Nanobody design against a Myxococcota glutamyl-tRNA amidotransferase

The starting design was a 126-residue nanobody set against the helices and loops of a glutamyl-tRNA amidotransferase from Myxococcota, possibly a single domain of that protein. All structures and binding effects here were inferred by computation, and none was measured.

Target sequence: MALIETIMKDLKEAMKAKDLVARDTLRMLKAAMTEAEMAKESKLSEDEEMQVLTRAVKTRKESAQQYDEGGRPELAEKERAEVAVIQRYLPKPMSEDEVRAAMKGLAEELGLESKKQMGQLISATMERYRGQVEGRTASRLAGEILS

Starting nanobody: EVQLLESGGGEVQPGGSLRLSCAASGFTVRKAFMSWYRQAPGKQREWVSTILPNGDTYYAESVKGRFTISRDNAKNTLYLQMSSLRAEDTAVYYCAAYVGLGDDDDFYTGYATLYWGQGTLVTVKP

The two are predicted to dock like this:
């Protein structure tokens, strides 16, 4: 099921459940996805969908920080609650063991053995597992895997 | 809104030089994992070079010693200085940014997502 169809299904569920935070957040996501499709004049790719989701998270985290700095913690909490809703549609994080196994596989697939190729290994890892791997973890493991 | 805009491509003689630029907006280049890729006609996109947030740089063996990746943090711009260009360097060159989803876009302190530029064509004449 395409992401926008899943969002529309969940929006209907939120409306039935009178979950106002989810309802308002999902309406915003649907609108953002629709606007991006109109500007492109076609369906979004998975990467483009991810970009809409991550941009929505970033904007709300920035607003939450501003509210905390301005002494408005109740508004910051609202922004964080919306972030939690959006995060439901982002990929699940990988454990360190899963990341290590995946990166060893990528190094073998690409023929990478030397620390001089560390940038290449990290790039391949983040490209394939974007949204699931922390940059610090990928960087450290690349240094451990390559000699 | 994250945007990456490459420029500086063009036609050049063998042995010549070009400097590619990637102007970034919507995030801080210094905090991101920035890379250059290229795609020659009929071939898969290949990794060229990377600069880490800490400034460490990495190069594909085919370009090592000829290309230099750098950035200007004040202008929020990534560069690729290309010299001793060869016909095999003919490709569309893409800027890529792995930008953190965390509070400050820091690649190291959270999950990251990938943004691509539109590409700039480099043609090395026969």
């Amino acid at each position: 099921m395409a992401l926008i169809e899943t969002i529309m299904k969940d929006l209907k569920e939120a409306m039935k459940a009178k979950d106002l935070v989810a309802r308002d957040t999902l309406r915003m996501l649907k609108a953002a996805m629709t606007e991006a499709e109109m500007a492109k004049e076609s369906k979004l790719s998975e990467d483009e969908e991810m970009q809409v989701l991550t941009r929505a998270v970033k904007t709300r985290k920035e607003s939450a920080q501003q509210y905390d700095e301005g002494g408005r913690p109740e508004l910051a909490e609202k922004e964080r609650a919306e972030v939690a809703v959006i995060q439901r549609y982002l990929p699940k994080p990988m454990s360190e063991d899963e990341v290590r196994a995946a990166m060893k596989g990528l190094a073998e697939e690409l023929g990478l053995e030397s620390k001089k190729q560390m940038g290449q290994l990290i790039s391949a890892t983040m490209e394939r597992y974007r949204g699931q791997v922390e940059g610090r973890t990928a960087s450290r493991l690349a240094g451990e895997i390559l000699s | 809104e994250v945007q990456l805009l490459e420029s500086g491509g063009g036609e050049v003689q063998p042995g010549g030089s070009l400097r590619l630029s990637c102007a970034a907006s919507g995030f801080t280049v210094r905090k991101a994992f920035m890379s250059w890729y290229r795609q020659a006609p009929g071939k898969q996109r290949e990794w060229v070079s990377t600069i880490l947030p800490n400034g460490d740089t990495y190069y594909a063996e085919s370009v090592k010693g000829r290309f230099t990746i750098s950035r200007d943090n004040a202008k929020n711009t990534l560069y690729l200085q290309m010299s001793s260009l060869r016909a095999e360097d003919t490709a569309v060159y893409y800027c890529a940014a792995y930008v953190g989803l965390g509070d400050d876009d820091d690649f190291y302190t959270g999950y990251a997502t990938l943004y691509w530029g539109q590409g700039t064509l480099v043609t090395v004449k026969p």

Numbering runs sequentially along each chain and follows no antibody scheme. The binder's F33, S35, W47, T50, Y58 and Y98 gathered around the target stretch from K116 to M126. Further along CDR3, binder F107 through A112 followed target G131 through S139, mixing aromatic packing with backbone hydrogen bonds. Binder L101, D105, T113 and Y115 reached a separate target helix carrying Q51, T54 and K58. Each mutant was made from, and compared with, the best design so far, called the reference.

1. D105->W/Y108->H/L114->Q. Binder D105 had formed a salt bridge with target K58, Y108 had rested on target R136 and S139, and L114 on target E127 and R130. Predicted binding showed a large loss relative to the reference. The mutant could not be placed reliably, and with three contact sites altered together, no single change could be blamed.

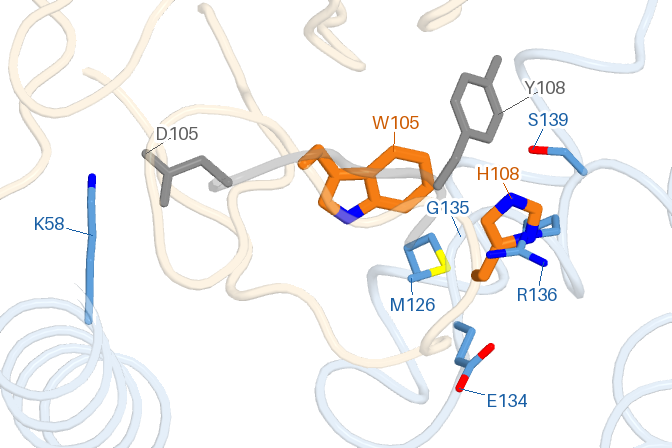
Y108->H and D105->W are laid onto the reference pose near target K58, R136 and S139, with old side chains gray, new ones orange and target residues blue. Here and below, any dashes link polar atoms that lie close in one sampled model; the text goes by what most predictions agree on, which may be fewer bonds.

2. S35->R/Y98->D. Both original residues had hydrogen-bonded to target S123, and Y98 had also leaned on target M126. Modelled affinity came out far lower than the reference's. No dependable pose emerged, perhaps because this snug patch could not accommodate two new charges.

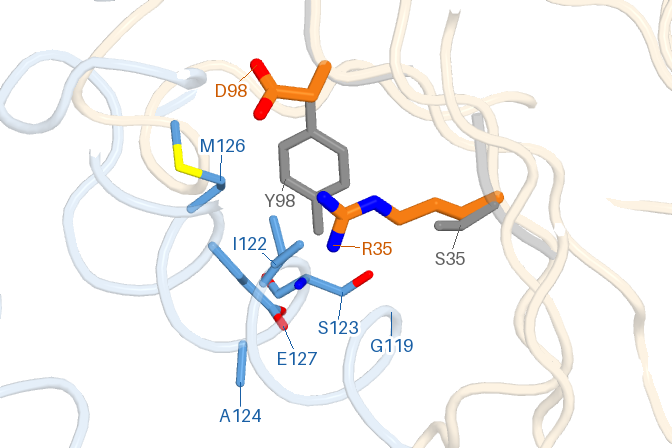
Y98->D and S35->R are overlaid on the reference pose beside target S123, M126 and E127.

3. Y111->S. The tyrosine had spread across target P93 and the loop from G131 to E134. According to the prediction, this mutant bound far worse than the reference. Serine reached only target G131, and binder Y108 lost its bond to the backbone of target R136, although A112 gained one to target V133. A small side chain apparently could not replace the ring's broad coverage.

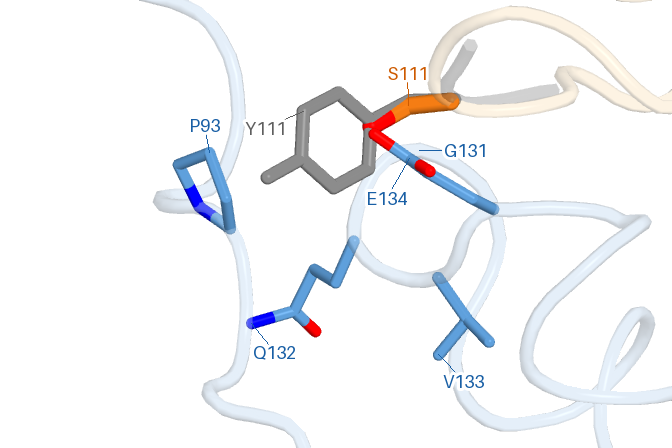
Y111->S is shown with target P93 and G131 through E134.

4. F107->P. The phenylalanine had lain against target M126 and G135, with a backbone hydrogen bond to G135. The computed result was a loss in binding. Proline made no lasting contact, and binder Y108 and G110 lost their bonds to the target backbone, though Y108 now touched target G135. Proline lacks an amide hydrogen and restricts the chain, which may have compounded the loss of the aromatic ring.

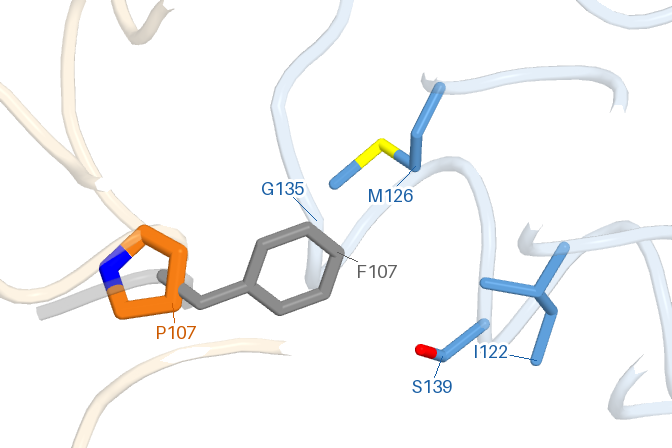
F107->P is shown with target I122, M126, G135 and S139.

5. Y108->L. This tyrosine had contacted target R136 and S139 while its backbone hydrogen-bonded to R136. Predicted affinity was lower than the reference's. Leucine only grazed target G135, R136 and S139, suggesting that the flat ring had helped hold the backbone in bonding position.

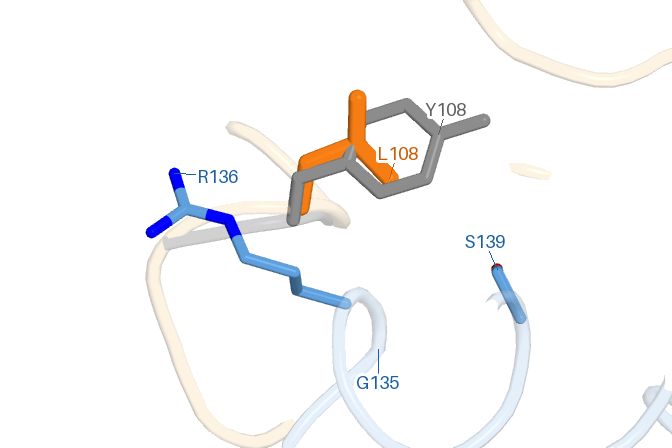
Y108->L is shown near target G135, R136 and S139, with the old binder laid onto the new pose.

6. F27->D/Y111->T. Binder F27 had only brushed target K58, whereas Y111 had covered target P93 and G131 through E134. The model had this mutant binding much worse, with no trustworthy placement. Losing the Y111 ring was a plausible cause, given mutant 3, but the new charge in CDR1 may have contributed.

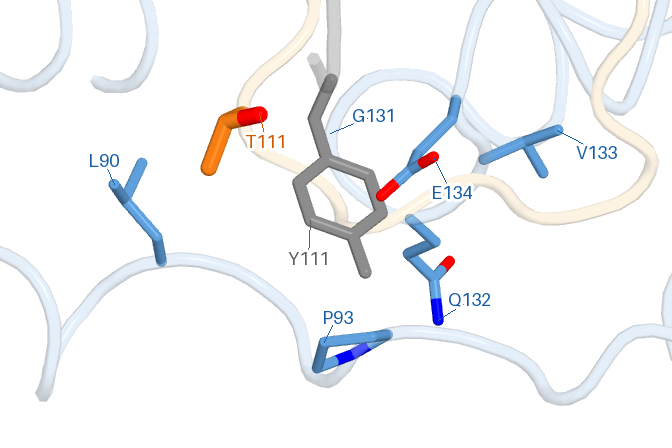
Y111->T is overlaid on the reference pose near target P93 and G131 through E134.

7. L114->R. The leucine had sat against target E127 and R130, with its backbone hydrogen-bonded to target Q51. Predicted binding showed a gain, and this mutant became the reference. Arginine kept the Q51 bond and formed a salt bridge with target D47. Reaching that acid seemingly outweighed both the nearby positive charge of target R130 and the loss of binder G110's backbone bond to target G135.

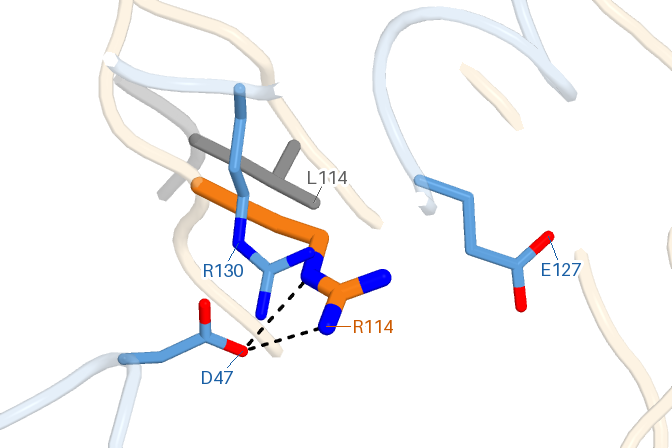
L114->R is shown with target D47, E127 and R130.

8. F107->H. In the new reference, the phenylalanine still rested on target M126 and G135. Computed affinity was far lower with histidine. It found no stable contact, binder Y108 lost its backbone bond to target R136, and Y111 slipped off target V133. New contacts, including a salt bridge from R114 to target E127, did not compensate. The site probably needed a more hydrophobic ring.

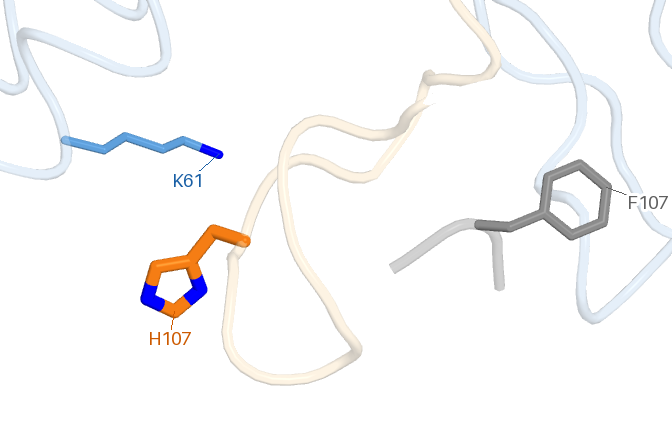
F107->H is shown with target K61, with the old binder laid onto the new pose.

9. Y58->R/G102->D/R114->N. Binder Y58 had covered target K116, M118 and G119, G102 had skimmed target K58, and R114 had paired with target D47. The mutant was predicted to bind far worse, and its pose was unresolved. Asparagine could not keep the salt bridge, and arginine near target K116 may have been repelled, but these effects were not separated.

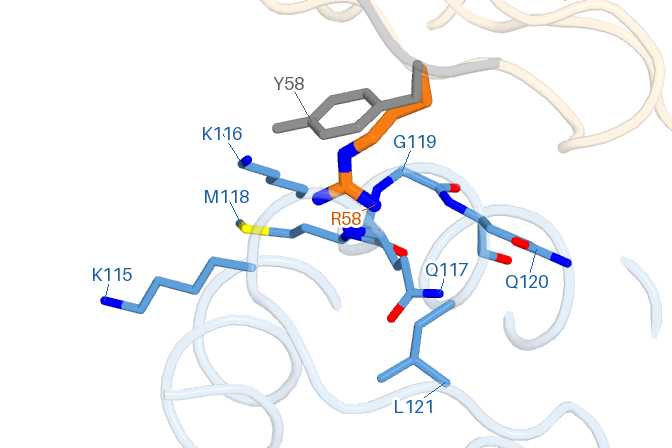
Y58->R is overlaid on the reference pose near target K116, M118 and G119.

10. S35->A/L52->I/Y111->T. In the reference, binder S35 and L52 made only glancing contact with target S123 and I122, respectively, while Y111 lay across target P93 and G131 through E134. The result was a large loss in modelled binding. No convincing complex formed. The first two changes were conservative, so suspicion again fell on the missing tyrosine.

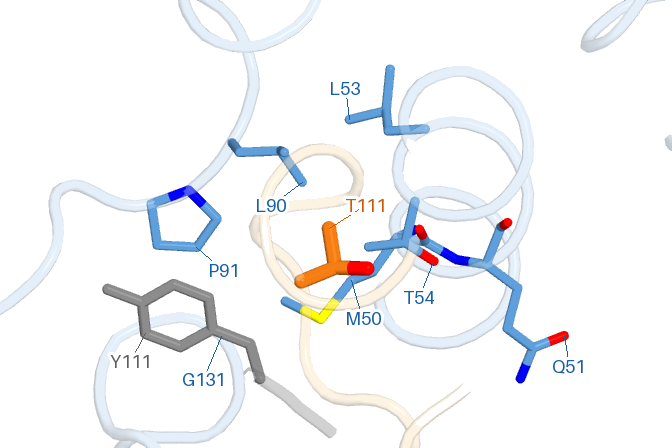
Y111->T is overlaid on the reference pose, with target T54, L90, P91 and G131 among the residues drawn.

11. F33->L/A112->P. Binder F33 had pressed on target I122 and S123, and A112 had lightly touched target M126, R130 and G131. Predicted affinity was higher, and both changes were carried forward. Proline nestled against target M126, E134 and G135 and made a backbone hydrogen bond with G131, while L33 hardly reached its old partners. Proline may have filled space and stiffened the loop in a useful shape, though neither change was tested alone.

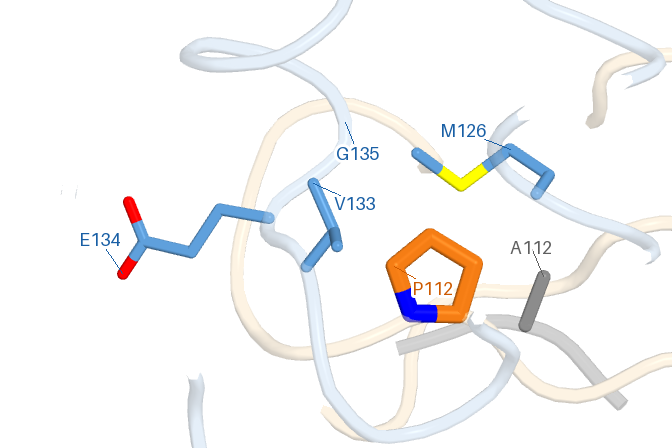
A112->P is shown with target M126, V133, E134 and G135.

12. G102->D/T113->I. Binder G102 had no persistent target contact, and T113 had touched target T54. According to the prediction, binding was about the same, so the reference stayed. Isoleucine extended over target M50, Q51 and T54, and the aspartate just reached target K61. Either the added packing was worth little or the aspartate offset it.

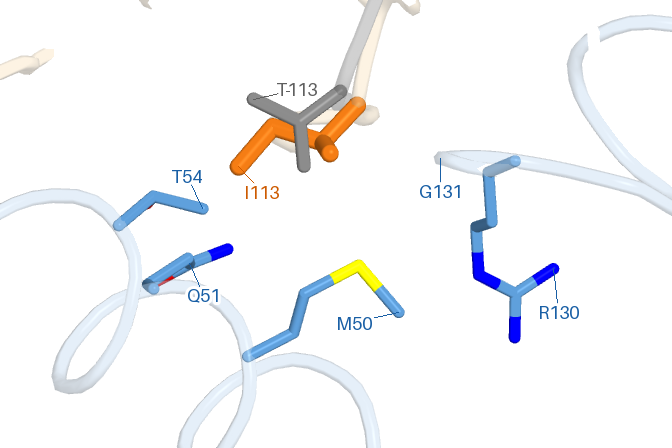
T113->I is shown with target M50, Q51 and T54.

13. T50->S/V99->A/T113->I. Binder T50 had hydrogen-bonded to target S123, V99 had no regular target partner, and T113 had touched target T54. Computed binding showed a gain, making this the reference. Serine kept the S123 bond, A99 stayed out of contact, and isoleucine again covered target M50, Q51 and T54. Binder R114 and W116 gained contacts with target D47, and F107 regained its backbone bond to target G135. Since mutant 12 also carried I113, the smaller side chains may have helped the binder settle, but the credit belonged to the set.

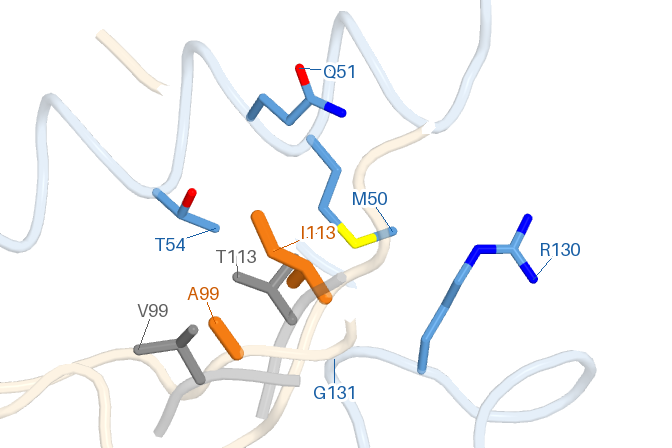
T113->I and V99->A are shown with target M50, Q51, T54, R130 and G131.

14. Y58->L. The tyrosine had lain along target K116, M118 and G119. Expected affinity fell far below the reference's. Leucine touched target G119 and Q120 instead, and binder G110 lost its backbone bond to target G135, which the reference had recovered. Hydrophobicity alone seemed insufficient without the ring's reach toward K116 and M118.

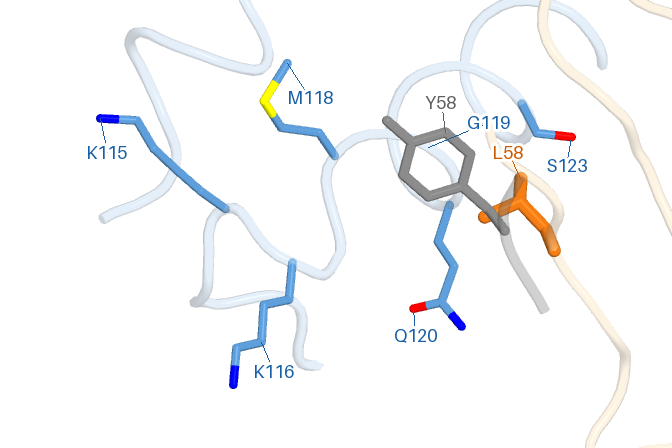
Y58->L is shown with target K116, M118, G119 and Q120.

15. Y111->H. The tyrosine had still bridged target P93 and G131 through E134. This mutant was predicted to bind far worse. The binder took a different pose, with histidine against target E127. A smaller, more polar ring apparently could not anchor the original arrangement.

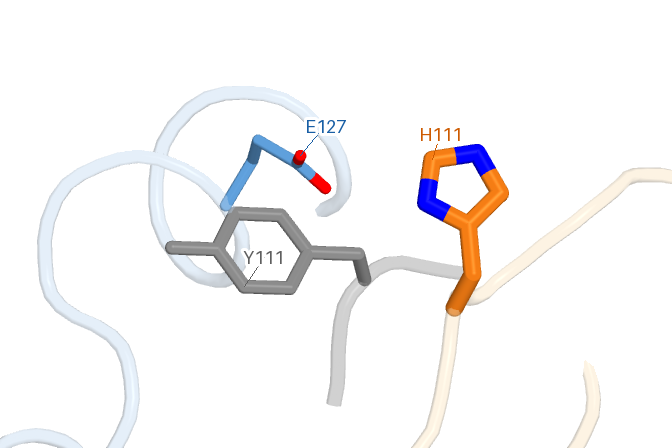
Y111->H is shown with target E127, with the old binder laid onto the new pose.

16. G110->R/Y111->T. Binder G110 had shared a backbone hydrogen bond with target G135, next to Y111's seat on the target loop. Modelled binding suffered a large loss, and no reliable pose was found. Replacing glycine may have strained the turn, although losing Y111 could have been enough.

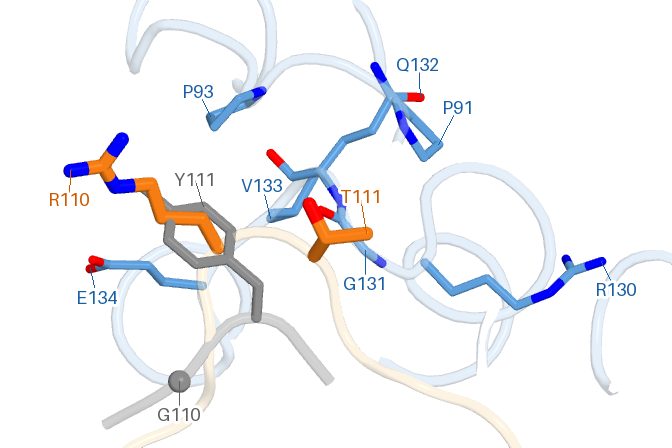
Y111->T and G110->R are overlaid on the reference pose near target P93 and R130 through E134.

17. F107->I/Y111->H. Binder F107 had contacted target I122, M126 and G135, and Y111 had held target P93 and G131 through E134. Predicted affinity was much lower. The pose changed, with histidine hydrogen-bonded to target E127 and isoleucine lacking a consistent partner. This resembled mutant 15, so the isoleucine's own cost remained unknown.

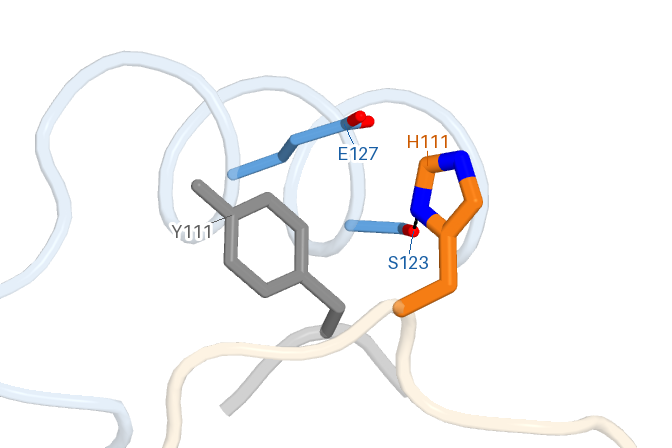
Y111->H is shown with target S123 and E127, with the old binder laid onto the new pose.

18. Y98->A. The tyrosine had rested against target M126. By the prediction, the mutant bound far worse than the reference, and it could not be positioned with confidence. That contact alone hardly explained so large an effect, so the ring may also have supported CDR3's shape.

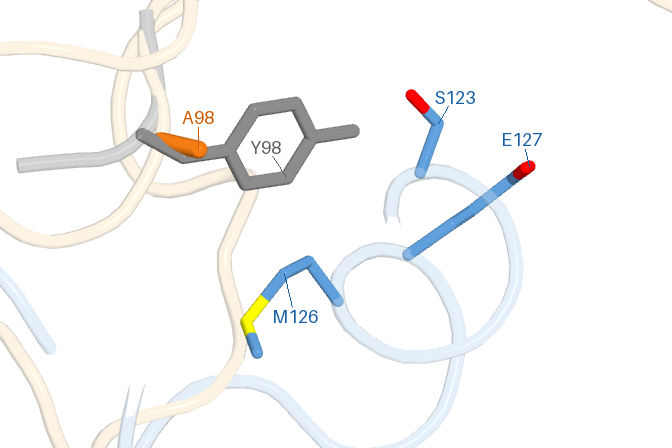
Y98->A is overlaid on the reference pose beside target S123, M126 and E127.

The best design overall was mutant 13, carrying F33->L/T50->S/V99->A/A112->P/T113->I/L114->R relative to the start. It was predicted to bind far better than the starting design, with a confidently modelled interface.

Final sequence: EVQLLESGGGEVQPGGSLRLSCAASGFTVRKALMSWYRQAPGKQREWVSSILPNGDTYYAESVKGRFTISRDNAKNTLYLQMSSLRAEDTAVYYCAAYAGLGDDDDFYTGYPIRYWGQGTLVTVKP

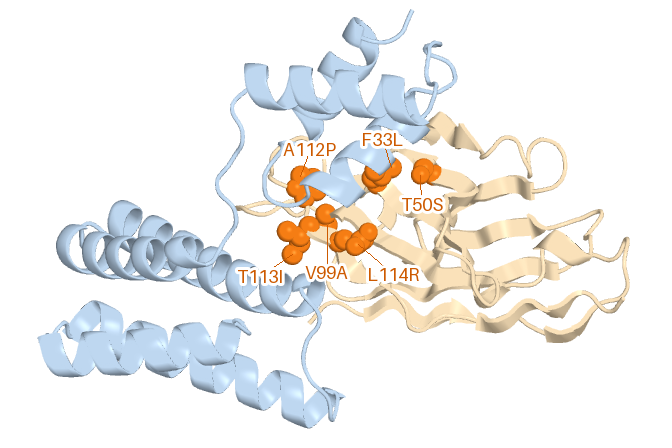
The whole final complex is shown with the target pale blue, the binder pale orange and the side chains that differ from the start as orange spheres.

For this target, the predictions favored large aromatic side chains at the binder positions that carried the interface: Y111 over target P93 and G131 through E134, F107 and Y98 on target M126, Y58 along target K116 and M118, and Y108 on target R136. They also favored a CDR3 shape that let the binder's backbone pair with target G131, G135 and R136.

Around that core, they favored a long, positive side chain at binder 114, within reach of target D47. Proline at 112, hydrophobic isoleucine at 113 facing target M50 and T54, and a small hydroxyl side chain at 50 facing target S123 also fitted, though each arrived with other changes. The main thing to avoid was trading away the core aromatics: serine or histidine at 111, proline or histidine at 107, leucine at 58 or 108, and alanine at 98 each weakened predicted binding on its own.